Client: The target is acid stress protein IbaG from Chlamydiota: MSIILEIKKTLKCALPDSEIYILDPRNDQTHLEAIVISPLFINLSLVKQHRIVMQPLNEHFKEGLHALALKTYTPDEWKKRQKDGD

My starting minibinder is: MKVELLRDDNGKIDGVALIVRLNGHLFMFEFQDLTKDNPYKYSFFDIDGDYMPTDEEIKIAWKIAKEALQ

Consultant: All structures and binding outcomes here are computed predictions, not measurements.

Client: Might the binder's Lys41 to Arg mutant be expected to bind more poorly?

Consultant: No; binding should be similar. Like lysine, arginine lies against the target's Phe61 and pairs backbone to backbone with His66. It also touches target Lys62 and hydrogen-bonds to the Phe61 backbone, but these additions bring no clear benefit. The starting design remains the reference, our running best.

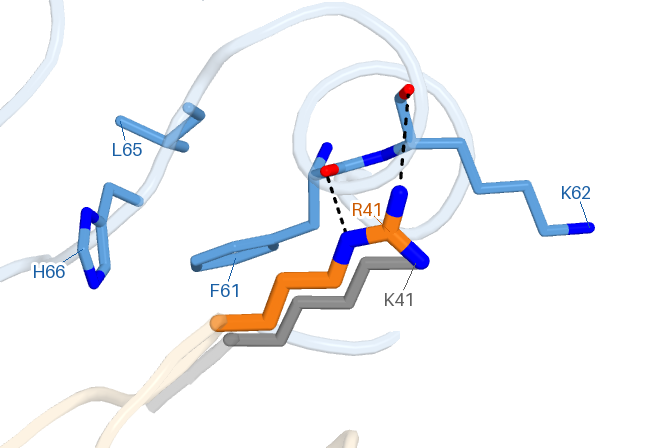
Lys41 to Arg near target Phe61, Lys62, Leu65 and His66, with the old side chain gray, the new one orange and target residues blue. Throughout, dashed lines are the polar contacts of just the one model drawn; some don't hold up in repeat predictions, and the text doesn't count them.

Client: Verdict on Glu4 to Val?

Consultant: Predicted to be detrimental, so the reference stands. Glu4, on the binder's first strand, only grazes the target's Val47, and valine makes no lasting contact. So small a change in contacts doesn't explain the drop.

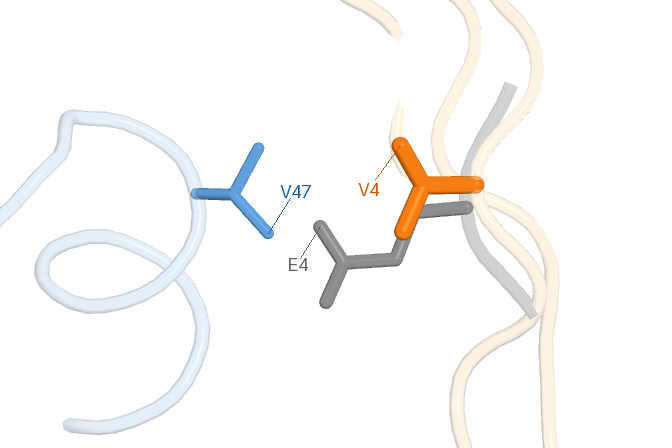
Glu4 to Val, with target Val47.

Client: Can I order Glu4 to Gln with Gly49 to Lys without worrying about losing binding?

Consultant: No, predicted binding drops, and we keep the reference. Glu4 brushes the target's Val47 and the loop residue Gly49 brushes its Lys71, but the mutant has no reliable placement on the target. Lysine might repel Lys71, or the loop might need glycine's flexibility, though the two mutations can't be separated.

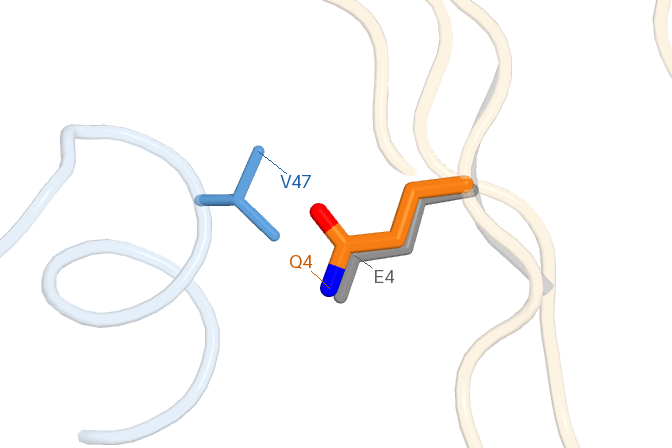
Glu4 to Gln, with target Val47.

Client: Might Tyr42 to Glu be expected to weaken binding?

Consultant: Yes, poorer binding is expected, so we drop it. Tyr42, on the binder's fourth strand, forms backbone hydrogen bonds with the target's His66 and Leu68 and rests against His66 and Ala67. With glutamate, the binding arrangement becomes uncertain. I infer that the ring supports this strand pairing in a way a flexible, charged side chain cannot.

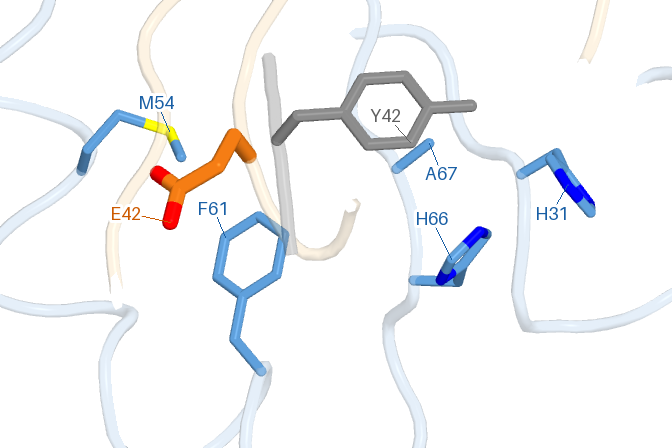
Tyr42 to Glu, with target His31, Met54, Phe61, His66 and Ala67.

Client: Verdict on Phe44 to Val with Phe45 to Gln?

Consultant: Beneficial in the predictions, and this mutant becomes the reference. Both sit on the fourth strand. Val44 preserves the backbone pairing with target Leu68 and Leu70 and the contact with Ala69. Phe45 lies against target Leu46, His50 and Lys71; glutamine still touches Leu46 and Lys71, reaches Leu70, and hydrogen-bonds to His50 and the Thr72 backbone. The binder's Asp46 also gains a backbone hydrogen bond to Lys71. An amide plausibly suits this partly polar patch, but neither mutation can take sole credit.

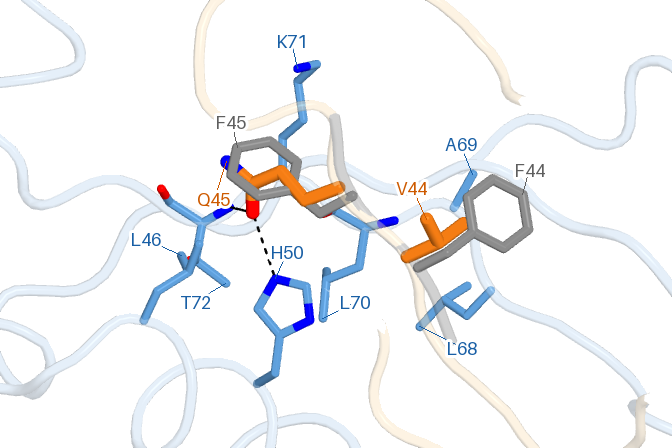
Phe44 to Val and Phe45 to Gln, with target Leu46, His50 and Leu68 through Thr72.

Client: Can I order Ser43 to Asp without risking binding?

Consultant: No, binding likely drops, so serine stays. This fourth-strand residue hydrogen-bonds to the target's His50 and touches Met54 and Leu70. Aspartate keeps His50 and Met54 and trades Leu70 for Leu68, while the binder's Glu30 loses target His50 and its Gln32 loses Met54. Burying a charge among such greasy neighbours is probably costly.

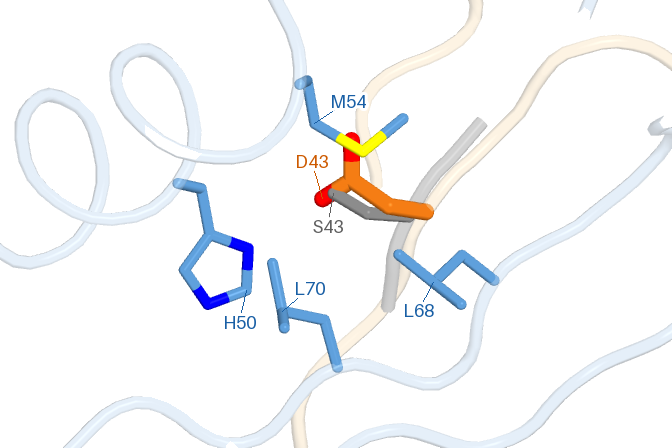
Ser43 to Asp, with target His50, Met54, Leu68 and Leu70.

Client: Might Leu6 to Val with Ser43 to Ala bind more poorly?

Consultant: Yes, that is the prediction, and the reference is unchanged. Leu6, on the first strand, leans on the target's Arg51, which the shorter valine hardly reaches. Ala43 keeps target Met54 but loses Leu70 and the hydrogen bond to His50. The binder's Arg7 also loses its backbone hydrogen bond to Arg51, and its Ala17 leaves target Val47. Either mutation could be responsible.

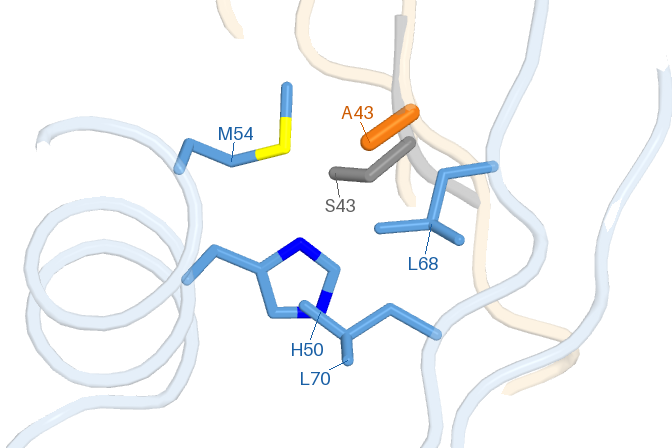
Ser43 to Ala, with target His50, Met54, Leu68 and Leu70.

Client: Verdict on Tyr42 to Lys with Gln45 to His?

Consultant: Strongly detrimental, by prediction, so neither is kept. The mutant has no dependable bound structure. It replaces both the ring over the target's Ala67 and the amide that bonds to His50 and Thr72. Another charged residue faring badly at binder position 42 fits the glutamate result, but His45 may contribute too.

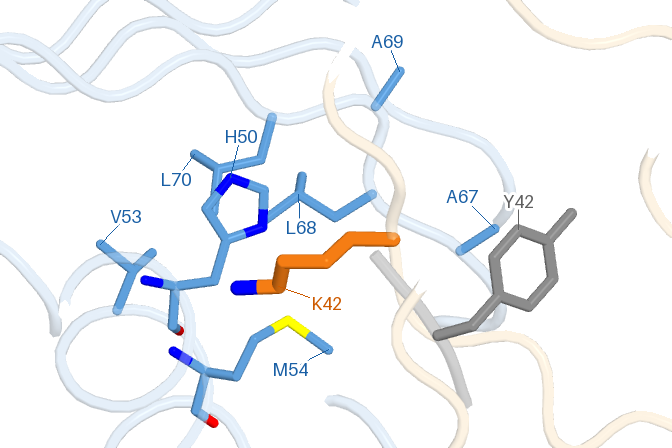
Tyr42 to Lys, with the mutant laid onto the reference's pose, near target His50, Val53, Met54 and Ala67 through Leu70.

Client: Can I order Gln32 to Val with Asp33 to Asn and not lose binding?

Consultant: Yes, predicted binding improves, making this the new reference. In this binder loop, Gln32 touches the target's Met54, whereas valine touches both Met54 and Phe61. Asp33 has no stable partner, but asparagine meets Phe61 and Lys62 and hydrogen-bonds to the Phe61 backbone. Nearby, the binder's Tyr40 lets go, and its Lys41 trades backbone pairing with target His66 for bonds to the Phe61 and Leu65 backbones. A nonpolar side chain on a nonpolar patch and a new hydrogen-bond donor could both help; their shares are unknown.

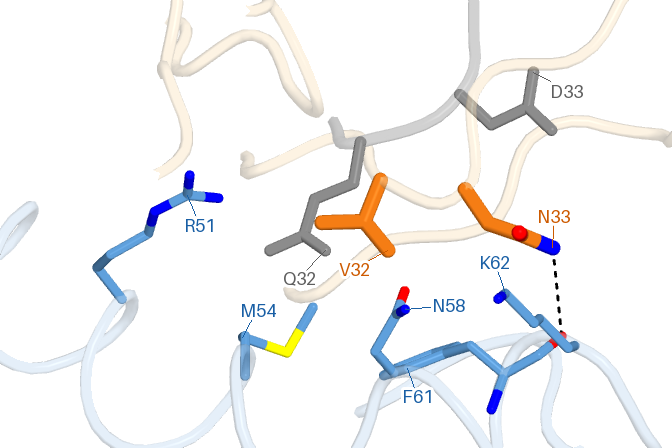
Gln32 to Val and Asp33 to Asn, with target Arg51, Met54, Asn58, Phe61 and Lys62.

Client: Might Gly15 to Ala be expected to bind more poorly?

Consultant: No; it should bind better, and it becomes the reference. Gly15, on the second strand, has no regular contact, and alanine just skims the target's Arg51. The binder's Lys41 gains a hydrogen bond to the backbone of target Glu63. The local contact explains little; perhaps alanine steadies the strand by limiting backbone freedom.

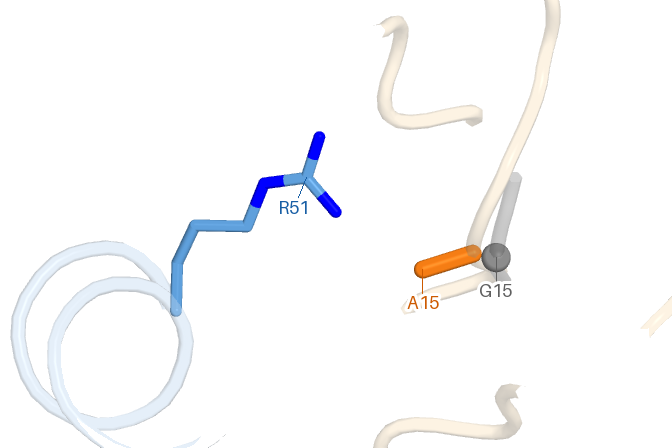
Gly15 to Ala, with target Arg51.

Client: Verdict on Ser43 to Ala by itself?

Consultant: Predicted to be neutral, so serine stays. Alanine gives up the hydrogen bond to the target's His50 but still touches Met54 and Leu68, and the binder's Glu30 gains a salt bridge to target Arg51. The hydroxyl seems dispensable. That casts suspicion on Leu6 to Val in the earlier pair, although the reference has changed since.

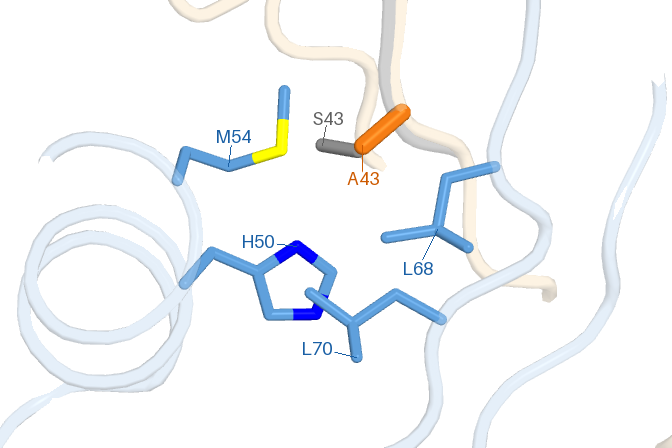
Ser43 to Ala, with target His50, Met54, Leu68 and Leu70.

Client: Can I order Met28 to Leu with Val44 to Tyr without worrying?

Consultant: Yes, binding should improve, and both join the reference. On the third strand, leucine meets the same target residues as methionine: Leu46, Val47 and His50. Tyr44 likewise keeps the pairing with Leu68 and Leu70 and the contact with Ala69. Elsewhere, the binder's Ile19 reaches Val47 and its Glu30 forms a salt bridge with Arg51, while its Met52 leaves Ala69. The fit may be snugger, but the contacts don't show which mutation matters.

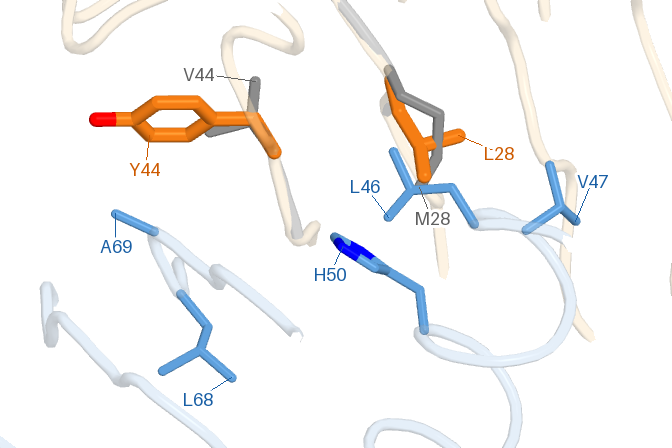
Met28 to Leu and Val44 to Tyr, with target Leu46, Val47, His50, Leu68 and Ala69.

Client: Might Lys36 to Pro with Glu67 to Arg weaken binding?

Consultant: No; binding should be similar, and the reference stands. Neither the loop position 36 nor the helix position 67 engages the target, before or after. The binder's Lys41 gains a bond to the backbone of target Leu65 and its Asp50 loses a salt bridge to Arg81, with little net effect.

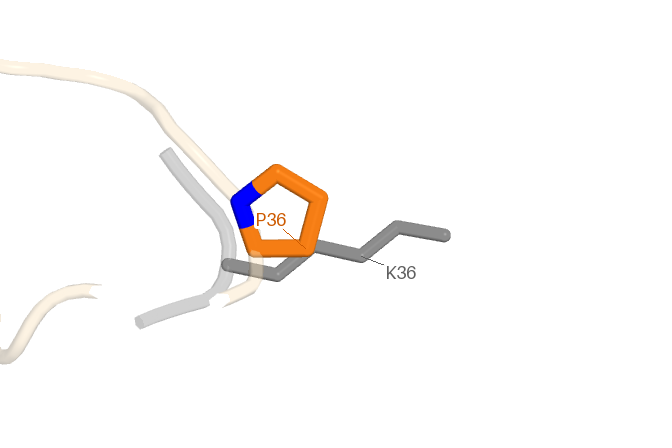
Lys36 to Pro, with no target residue close enough to draw.

Client: Verdict on Tyr42 to Phe with Glu56 to Asp?

Consultant: Neutral in the predictions, so neither is adopted. Phenylalanine preserves the backbone pairing with the target's His66 and Leu68 and the contact with Ala67. Position 56, in the binder's helix, stays off the interface. Given the charged replacements at position 42, the ring appears to matter more than its hydroxyl.

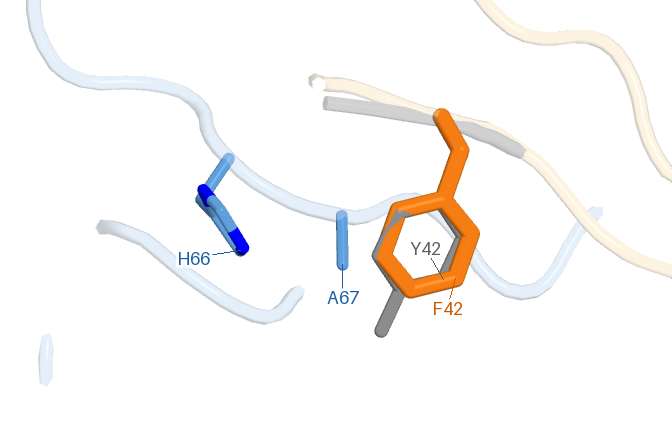
Tyr42 to Phe, with target His66 and Ala67.

Client: Can I order Ser43 to Ala on the current reference without losing binding?

Consultant: Yes, binding should hold steady, though with no gain we keep serine. Here serine already lacks its hydrogen bond to the target's His50, and both residues simply touch Met54 and Leu68. Being small and uncharged seems to suffice.

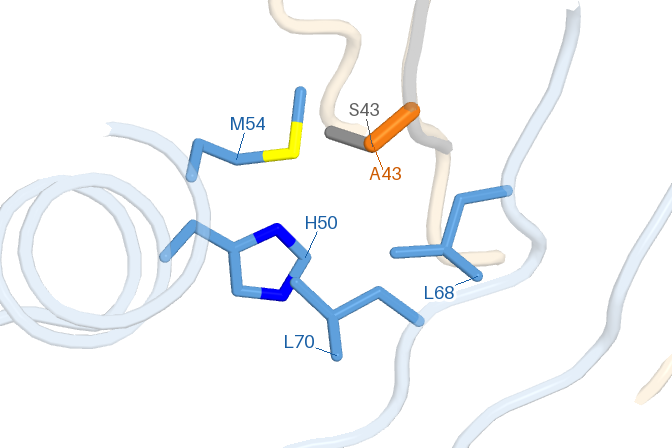
Ser43 to Ala, with target His50, Met54, Leu68 and Leu70.

Client: Might Leu28 to Phe with Tyr44 to Ala bind more poorly?

Consultant: Yes, much poorer binding is expected, so the reference stays. Phe28 still meets the target's Leu46, Val47 and His50. Ala44 keeps the backbone pairing but no longer touches Ala69. The binder's Ile19, Asn33 and Gln45 lose target Val47, Lys62 and Leu46 respectively, although its Leu6 reaches Val47 and its Met52 returns to Ala69. Phenylalanine may crowd the target's helix, or alanine may support the strand poorly; the pair doesn't tell us which.

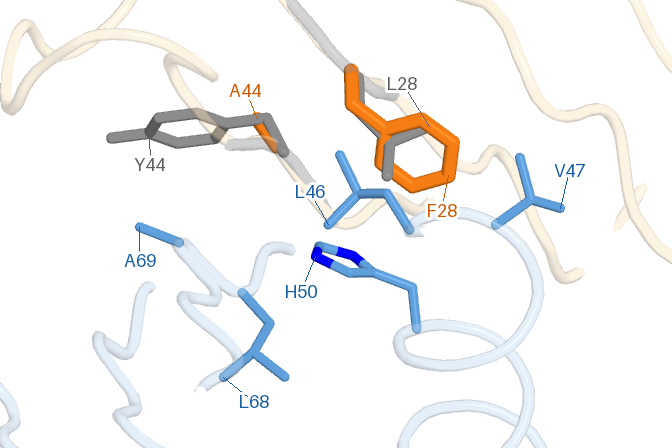
Leu28 to Phe and Tyr44 to Ala, with target Leu46, Val47, His50, Leu68 and Ala69.

Client: Which design comes out best?

Consultant: The one carrying Gly15 to Ala, Met28 to Leu, Gln32 to Val, Asp33 to Asn, Phe44 to Tyr and Phe45 to Gln. It has a confidently modelled interface and is predicted to bind far better than the start: MKVELLRDDNGKIDAVALIVRLNGHLFLFEFVNLTKDNPYKYSYQDIDGDYMPTDEEIKIAWKIAKEALQ

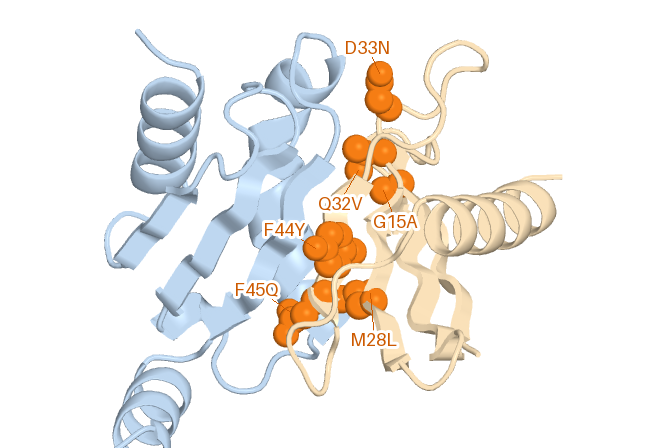
The final complex, with the target pale blue, the binder pale orange and side chains that differ from the start as orange spheres.

Client: What does this target want from a binder?

Consultant: The predictions favor a strand, binder residues 42 to 45, paired with the target's backbone at His66, Leu68 and Leu70. Along it, they favor an aromatic ring at 42, a small uncharged residue at 43, tyrosine at 44 and glutamine at 45 to bond with target His50.

Against the target's helical face, they favor nonpolar Ala17, Ile19 and Leu28 around target Val47, and Val32 over Met54 and Phe61, with Asn33 beside Lys62. Alanine is preferred to glycine at binder position 15. The binder's Leu6, Asp14 and Glu30 surround target Arg51, its Lys41 bonds to the backbone around Phe61, and its Asp50 forms salt bridges with Lys71 and Arg81. Several of these choices come only from paired mutations or are never varied, so their individual worth is uncertain.

The predictions argue against charge at binder position 42, aspartate at 43 and valine at 4. Less certainly, they disfavor shortening Leu6, pairing Gln4 with Lys49, and combining a bulkier residue at 28 with a tiny one at 44.